# Interface mutations in a minibinder against a bacterial DUF6924 domain-containing protein

A phenylalanine projecting from a loop distinguishes this site on the target, a bacterial DUF6924 domain-containing protein. The site also includes a strand tyrosine, a helical isoleucine and several acidic residues. A 76-residue minibinder meets this surface with its first and third helices.

Target sequence: MKNLPQTDDSLVVRTDFSNAAAWDAIRSAIDEPAGEFKAYVEWISDPGYDGLTPEQLRPFAPAGSGINYLFIVDQITITHPEHPVLVLDLSAEPGRTFRVVPSALADVENNLSIANMEFADFADSVEPDGIFRGFSQS

Starting binder: SEETEEEKEEKKKEFLTEKTIRRAREILEKTGKSEEEIEEILEEMRDVLEEALKNVTDPRALFKVAYAVMMYLLSQ

This is the structural model for those sequences.
Amino acid sequence: MKNLPQTDDSLVVRTDFSNAAAWDAIRSAIDEPAGEFKAYVEWISDPGYDGLTPEQLRPFAPAGSGINYLFIVDQITITHPEHPVLVLDLSAEPGRTFRVVPSALADVENNLSIANMEFADFADSVEPDGIFRGFSQS
Amino acid sequence: SEETEEEKEEKKKEFLTEKTIRRAREILEKTGKSEEEIEEILEEMRDVLEEALKNVTDPRALFKVAYAVMMYLLSQ
Repeated sequence: MKNLPQTDDSLVVRTDFSNAAAWDAIRSAIDEPAGEFKAYVEWISDPGYDGLTPEQLRPFAPAGSGINYLFIVDQITITHPEHPVLVLDLSAEPGRTFRVVPSALADVENNLSIANMEFADFADSVEPDGIFRGFSQS
Repeated sequence: SEETEEEKEEKKKEFLTEKTIRRAREILEKTGKSEEEIEEILEEMRDVLEEALKNVTDPRALFKVAYAVMMYLLSQ
């Protein structure tokens, strides 16, 4: 099991290997454009990460790696009907998390990747169940 | 060390321009256009994006403006 790669794309790390069909469906949902832009992600599907918690993943993205946040597909993502992806801060408030539905993941990925918005901007905007489903209509 | 607010804003718009160009290239590659034709369209798109984003101050508007520029030029 190796450190997470340094890349210009955001990482989506698989930590639940119990359902390959759900994993494939979630990847397809993330990869499809949501009408504006798409998420630019690299898929990390190493069985060595199976069952790891966010805290257990952090050493694989060490300081100086350039990895400031992670998207994590865990047991909740796999089993929950809306497939909420865990988002883990590794920079401003290391260890802080929120969840994002696949259809809104591109908004999070795009804005974080260019530093247009901060992790907290999304984490403070989640619905009461801790899931970001997009910005409010106005 | 620390970047100024102006340098951060310039980098943000540059990154958005590059994401937009990457998206446009993906779309154009499905059209059967030659690499030369694609590069000419993307060079024009870069110039228009740089000008259009210059006046945008609302963070939520950045992606909307970039997307509108991309779709306009691709519809030509």

All structures and binding changes come from computational assessment of predicted interfaces, and none is measured. Each round mutates the template, meaning the best design so far, and is compared with it.

## Round 1: P59H

P59H is predicted to reduce affinity. In binder helix 3, histidine keeps proline's backbone hydrogen bond to target Asn116 and adds packing against it. However, binder Phe63 loses contact with target Asn111, and binder Tyr67 stops packing against target Gly35, which may outweigh the gain. The template is unchanged.

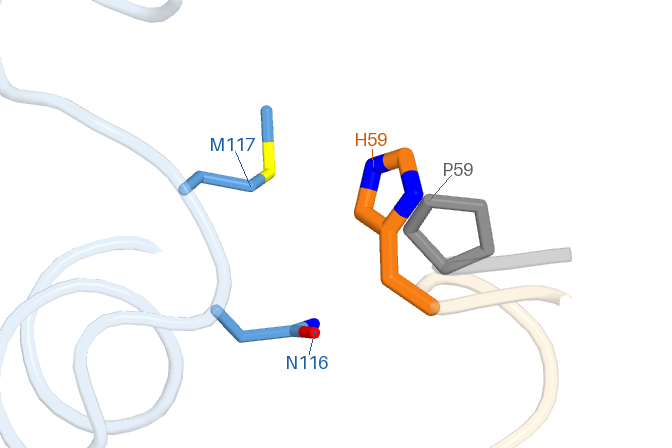
P59H beside target Asn116 and Met117, with the old side chain gray, the new one orange and target residues blue. Each close-up shows one of several predicted models, with close polar atoms joined by dashes; the text goes by what most predictions agree on, which may be fewer bonds.

## Round 2: F15K

With F15K, the binder is expected to grip the target better. Both side chains rest against target Ile114 from helix 1. Lysine may suit this acidic site by pairing a hydrocarbon stem with a positive tip, although it makes no new contact that explains the gain. F15K is carried forward.

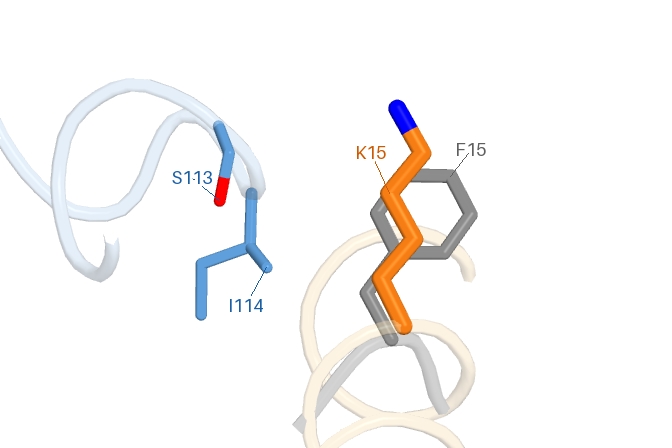
F15K beside target Ser113 and Ile114.

## Round 3: R22Y

Modelled binding under R22Y is impaired. Tyrosine still lies against target Tyr40 but cannot replace the salt bridge from helix 1 to target Asp9. Binder Lys19 also loses its bridge to target Glu109, so lost charge pairing is the likely cause. Arg22 stays.

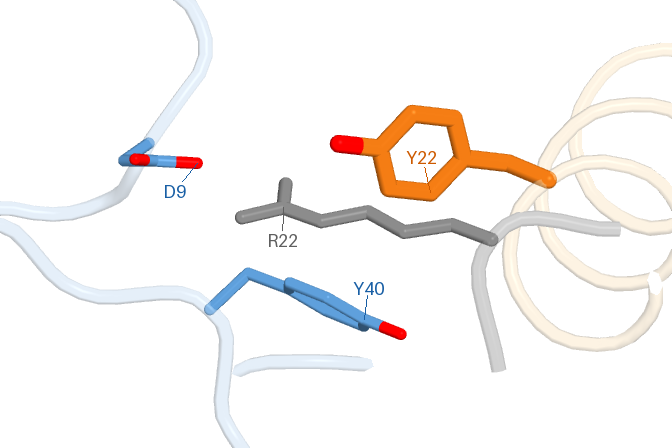
R22Y with target Asp9 and Tyr40.

## Round 4: T20I

For T20I, the prediction is that binding holds steady. Both branched residues touch target Phe37 from helix 1, suggesting that the threonine hydroxyl matters little. The template keeps Thr20.

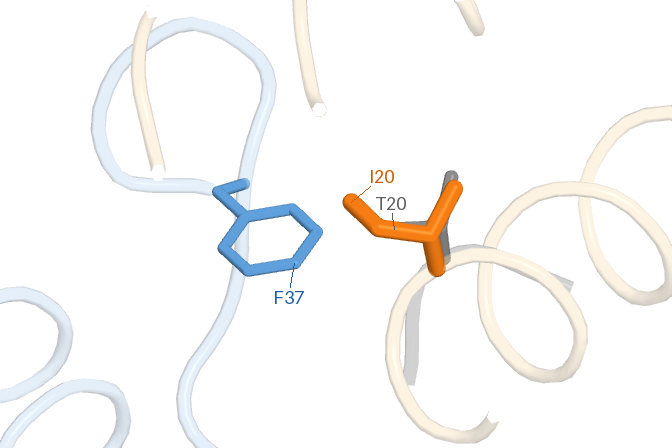
T20I next to target Phe37.

## Round 5: R22E/P59G

The R22E/P59G variant shows greatly reduced binding in the model. Glutamate removes the salt bridge to target Asp9 and may repel it, while glycine makes only marginal contact with target Asn116. A new bridge from binder Glu26 to target Lys38 does not compensate. The mutations' separate costs are unresolved, and neither is kept.

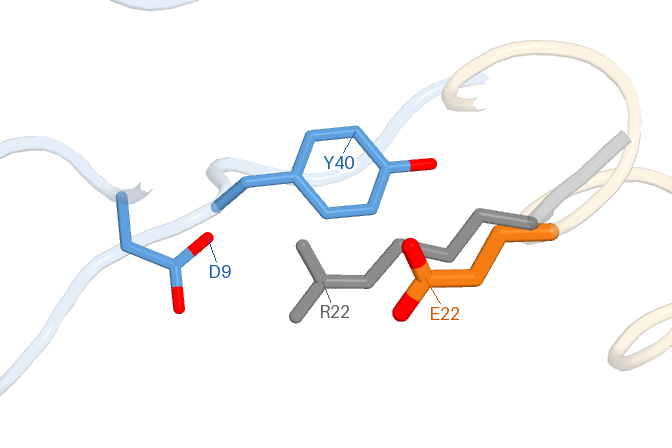
R22E with target Asp9 and Tyr40.

## Round 6: P59H

On the template containing Lys15, P59H is computed to be roughly affinity-neutral. The backbone hydrogen bond to target Asn116 persists, while binder Glu26 loses contact with target Tyr40. The contrast with round 1 suggests that the effect depends on the surrounding sequence. Pro59 remains.

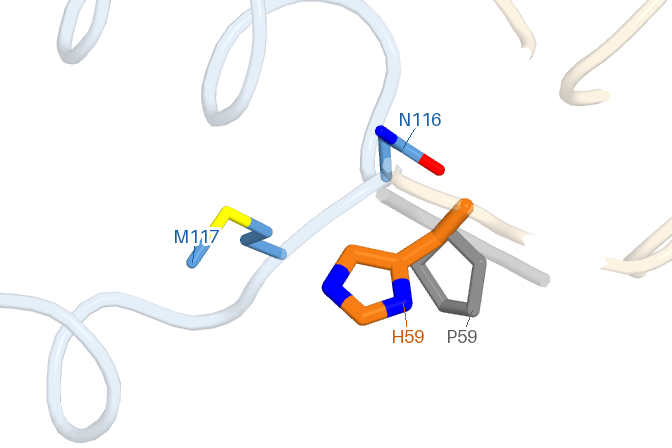
P59H near target Asn116 and Met117.

## Round 7: R22W/F63G

With R22W/F63G, the predicted grip is far worse. The binder cannot be placed reliably, so its new contacts are unknown. Tryptophan lacks the charge that paired with target Asp9, and glycine removes the helix 3 ring that lay against target Phe37, Asn110, Asn111 and Ile114. Both losses plausibly contribute, and the pair is discarded.

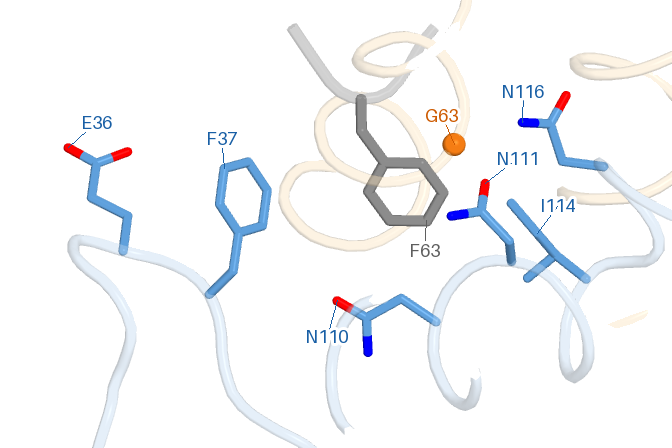
F63G among target Glu36, Phe37, Asn110, Asn111, Ile114 and Asn116.

## Round 8: P59R/M71Q

Predicted binding under P59R/M71Q is improved. Arginine retains the backbone hydrogen bond to target Asn116, leans on target Met117 and forms a salt bridge with target Asp121. Binder position 71, also in helix 3, has no persistent contact before or after. The contacts point to arginine, but its effect is not isolated. Both mutations enter the template.

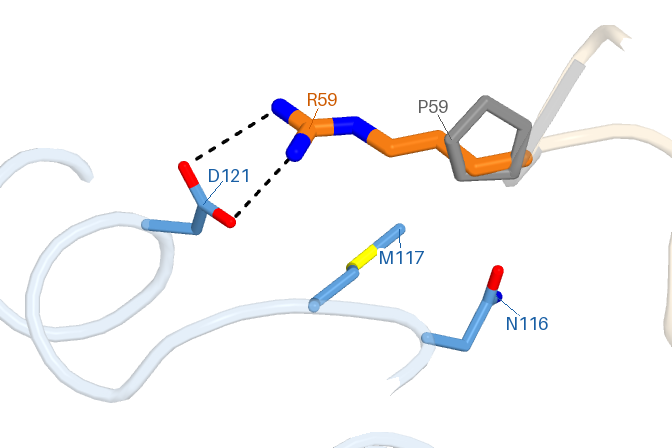
P59R with target Asn116, Met117 and Asp121.

## Round 9: R59P/Y67K

The computed result for R59P/Y67K is that binding stays about level. Proline gives up target Met117 and Asp121, and lysine in helix 3 loses tyrosine's hydrogen bond to the target Gly35 backbone. New packing, including binder Met70 against target Glu36 and Phe37, may offset these losses. Neither mutation is adopted.

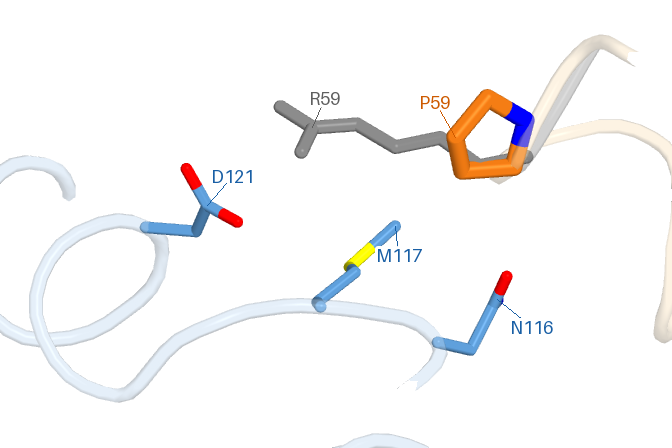
R59P with target Asn116, Met117 and Asp121.

## Round 10: R23W

The R23W variant shows improved predicted binding. Like arginine, tryptophan in helix 1 hydrogen-bonds to the target Glu36 backbone and touches target Lys38. It adds packing against target Pro33 and Phe37 and a backbone hydrogen bond to target Tyr40. The broad indole probably covers this loop better while still offering a hydrogen-bond donor. R23W is retained.

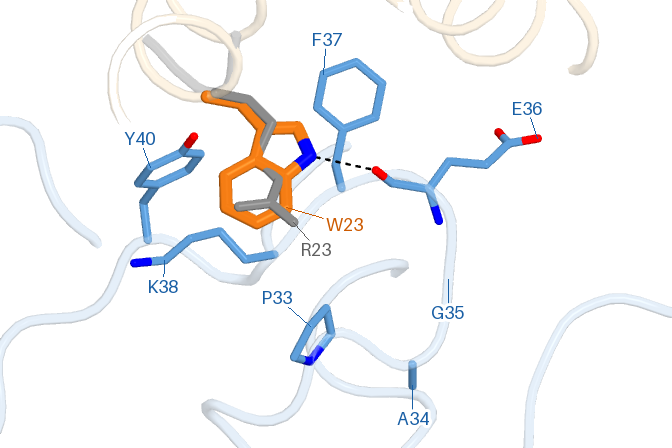
R23W beside target Pro33, Glu36, Phe37, Lys38 and Tyr40.

## Round 11: K19R/Y67A

K19R/Y67A is modelled as an affinity-enhancing change. In helix 1, arginine keeps lysine's salt bridge to target Glu109 and hydrogen bond to target Ser113, and adds a hydrogen bond to target Asn110. Its multiple donors may suit this polar cluster. Alanine still touches target Glu36 but no longer reaches target Phe37. Both mutations are kept, with their contributions unseparated.

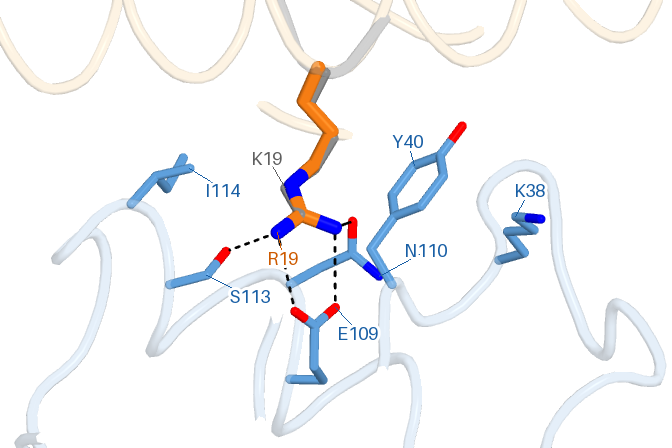
K19R among target Tyr40, Glu109, Asn110 and Ser113.

## Round 12: W23L/E43K

With W23L/E43K, the binder is predicted to hold the target less well. Leucine preserves packing against target Phe37 and Lys38 but loses the hydrogen bond to the target Glu36 backbone. That loss may matter, although an indirect effect of Lys43, which makes no lasting target contact from binder helix 2, cannot be excluded. The template stands.

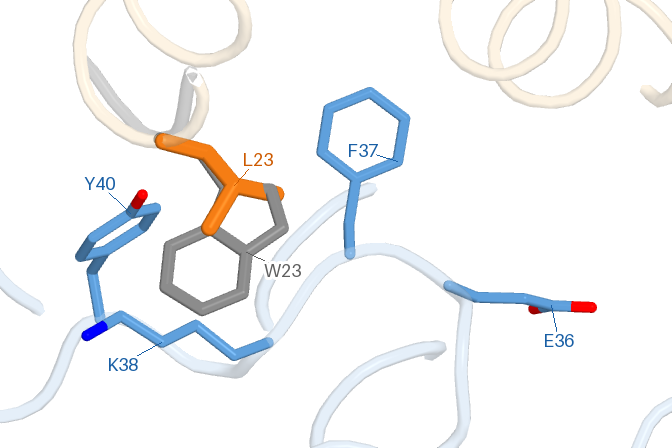
W23L beside target Glu36, Phe37, Lys38 and Tyr40.

## Round 13: R19H/R22M

Computed binding under R19H/R22M is severely impaired. Both new residues touch target Tyr40, but the salt bridges to target Glu109 and Asp9 disappear, as do the hydrogen bonds to target Asn110 and Ser113. Largely neutral side chains appear unable to replace this charged network. Both arginines stay.

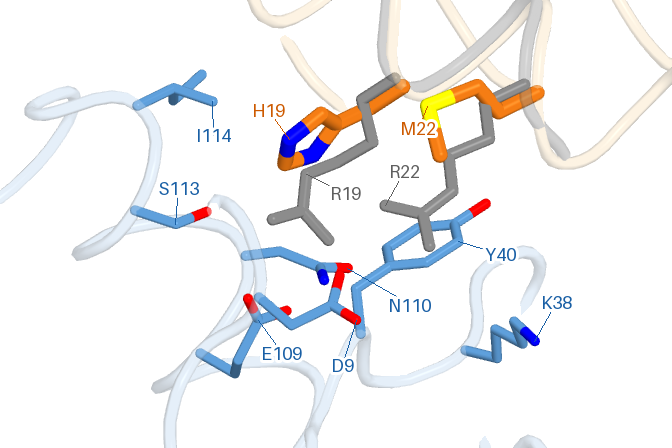
R19H/R22M with target Asp9, Tyr40, Glu109, Asn110 and Ser113.

## Round 14: R59T

For R59T, binding is expected to hold steady. Threonine keeps the backbone hydrogen bond to target Asn116 while losing target Met117 and Asp121. Those arginine contacts therefore seem to add little here, which cautions against crediting them alone for round 8. The template keeps Arg59.

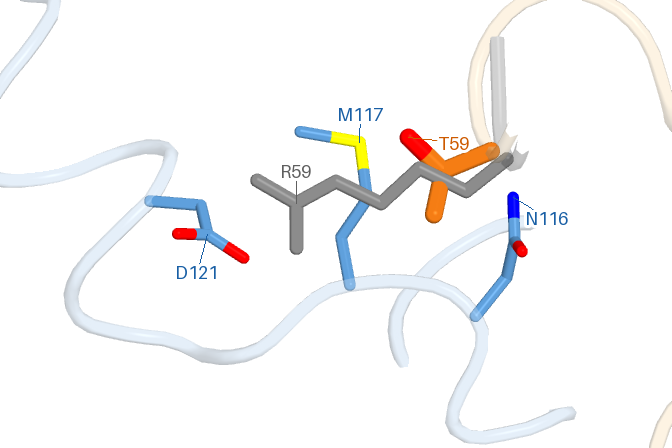
R59T near target Asn116, Met117 and Asp121.

## Round 15: R19K/R22F

The R19K/R22F variant shows sharply reduced modelled binding. Lysine still pairs with target Glu109 but lacks the hydrogen bonds to target Asn110 and Ser113, and phenylalanine cannot pair with target Asp9. Binder Trp23 also loses its hydrogen bonds, suggesting that the disturbance spreads along helix 1. Neither mutation is kept.

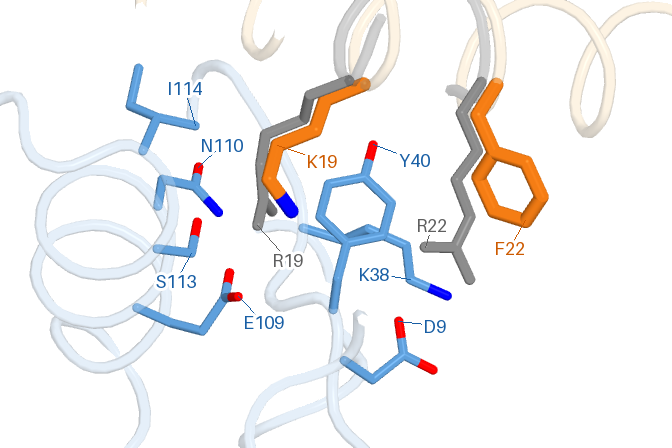
R19K/R22F with target Asp9, Tyr40, Glu109, Asn110 and Ser113.

## Round 16: E26V/F63L

E26V/F63L is predicted to reduce affinity greatly. In helix 1, valine forfeits glutamate's salt bridge to target Lys38 and hydrogen bond to target Tyr40. Leucine reaches only target Asn110, leaving target Phe37, Asn111 and Ile114 without the ring they contacted. Either loss could dominate, and the pair is dropped.

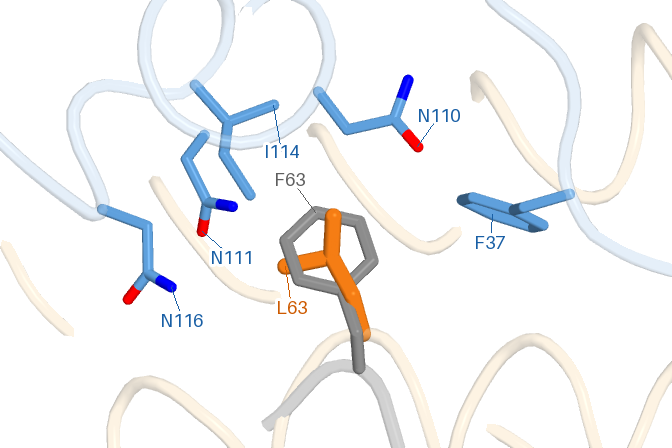
F63L among target Phe37, Asn110, Asn111, Ile114 and Asn116.

## The resulting design

The best design is the round 11 template, F15K/K19R/R23W/P59R/Y67A/M71Q. It is predicted to bind far better than the starting binder, and its interface is modelled with confidence.

Final binder: SEETEEEKEEKKKEKLTERTIRWAREILEKTGKSEEEIEEILEEMRDVLEEALKNVTDRRALFKVAAAVMQYLLSQ

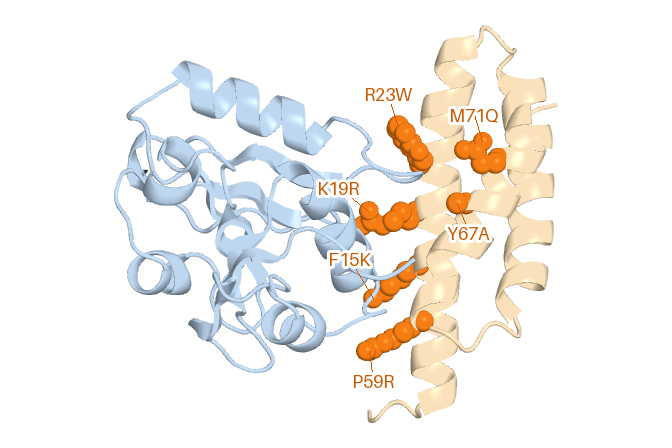
The final complex, with the target pale blue, the binder pale orange and side chains that differ from the start as orange spheres.

## What the target wants from a binder

On binder helix 1, the predictions favor arginine at position 19, facing target Glu109, Asn110 and Ser113, and at position 22, facing target Asp9. They favor tryptophan at 23, combining broad packing with hydrogen bonding at the target Phe37 loop, and lysine over phenylalanine at 15. Binder Glu26, beside target Lys38 and Tyr40, and binder Phe63, spanning target Phe37 and Ile114, also appear worth keeping, although neither is mutated alone.

Binder positions 20, 59 and 67 seem more tolerant. At 59, several side chains support the backbone hydrogen bond to target Asn116, but the glycine variant loses it.

The predictions argue most consistently against a neutral or acidic residue at binder position 22, since every such variant fares worse. They also disfavor combinations that shrink the aromatic side chains at 23 or 63, or remove the polar contacts at 19 or 26.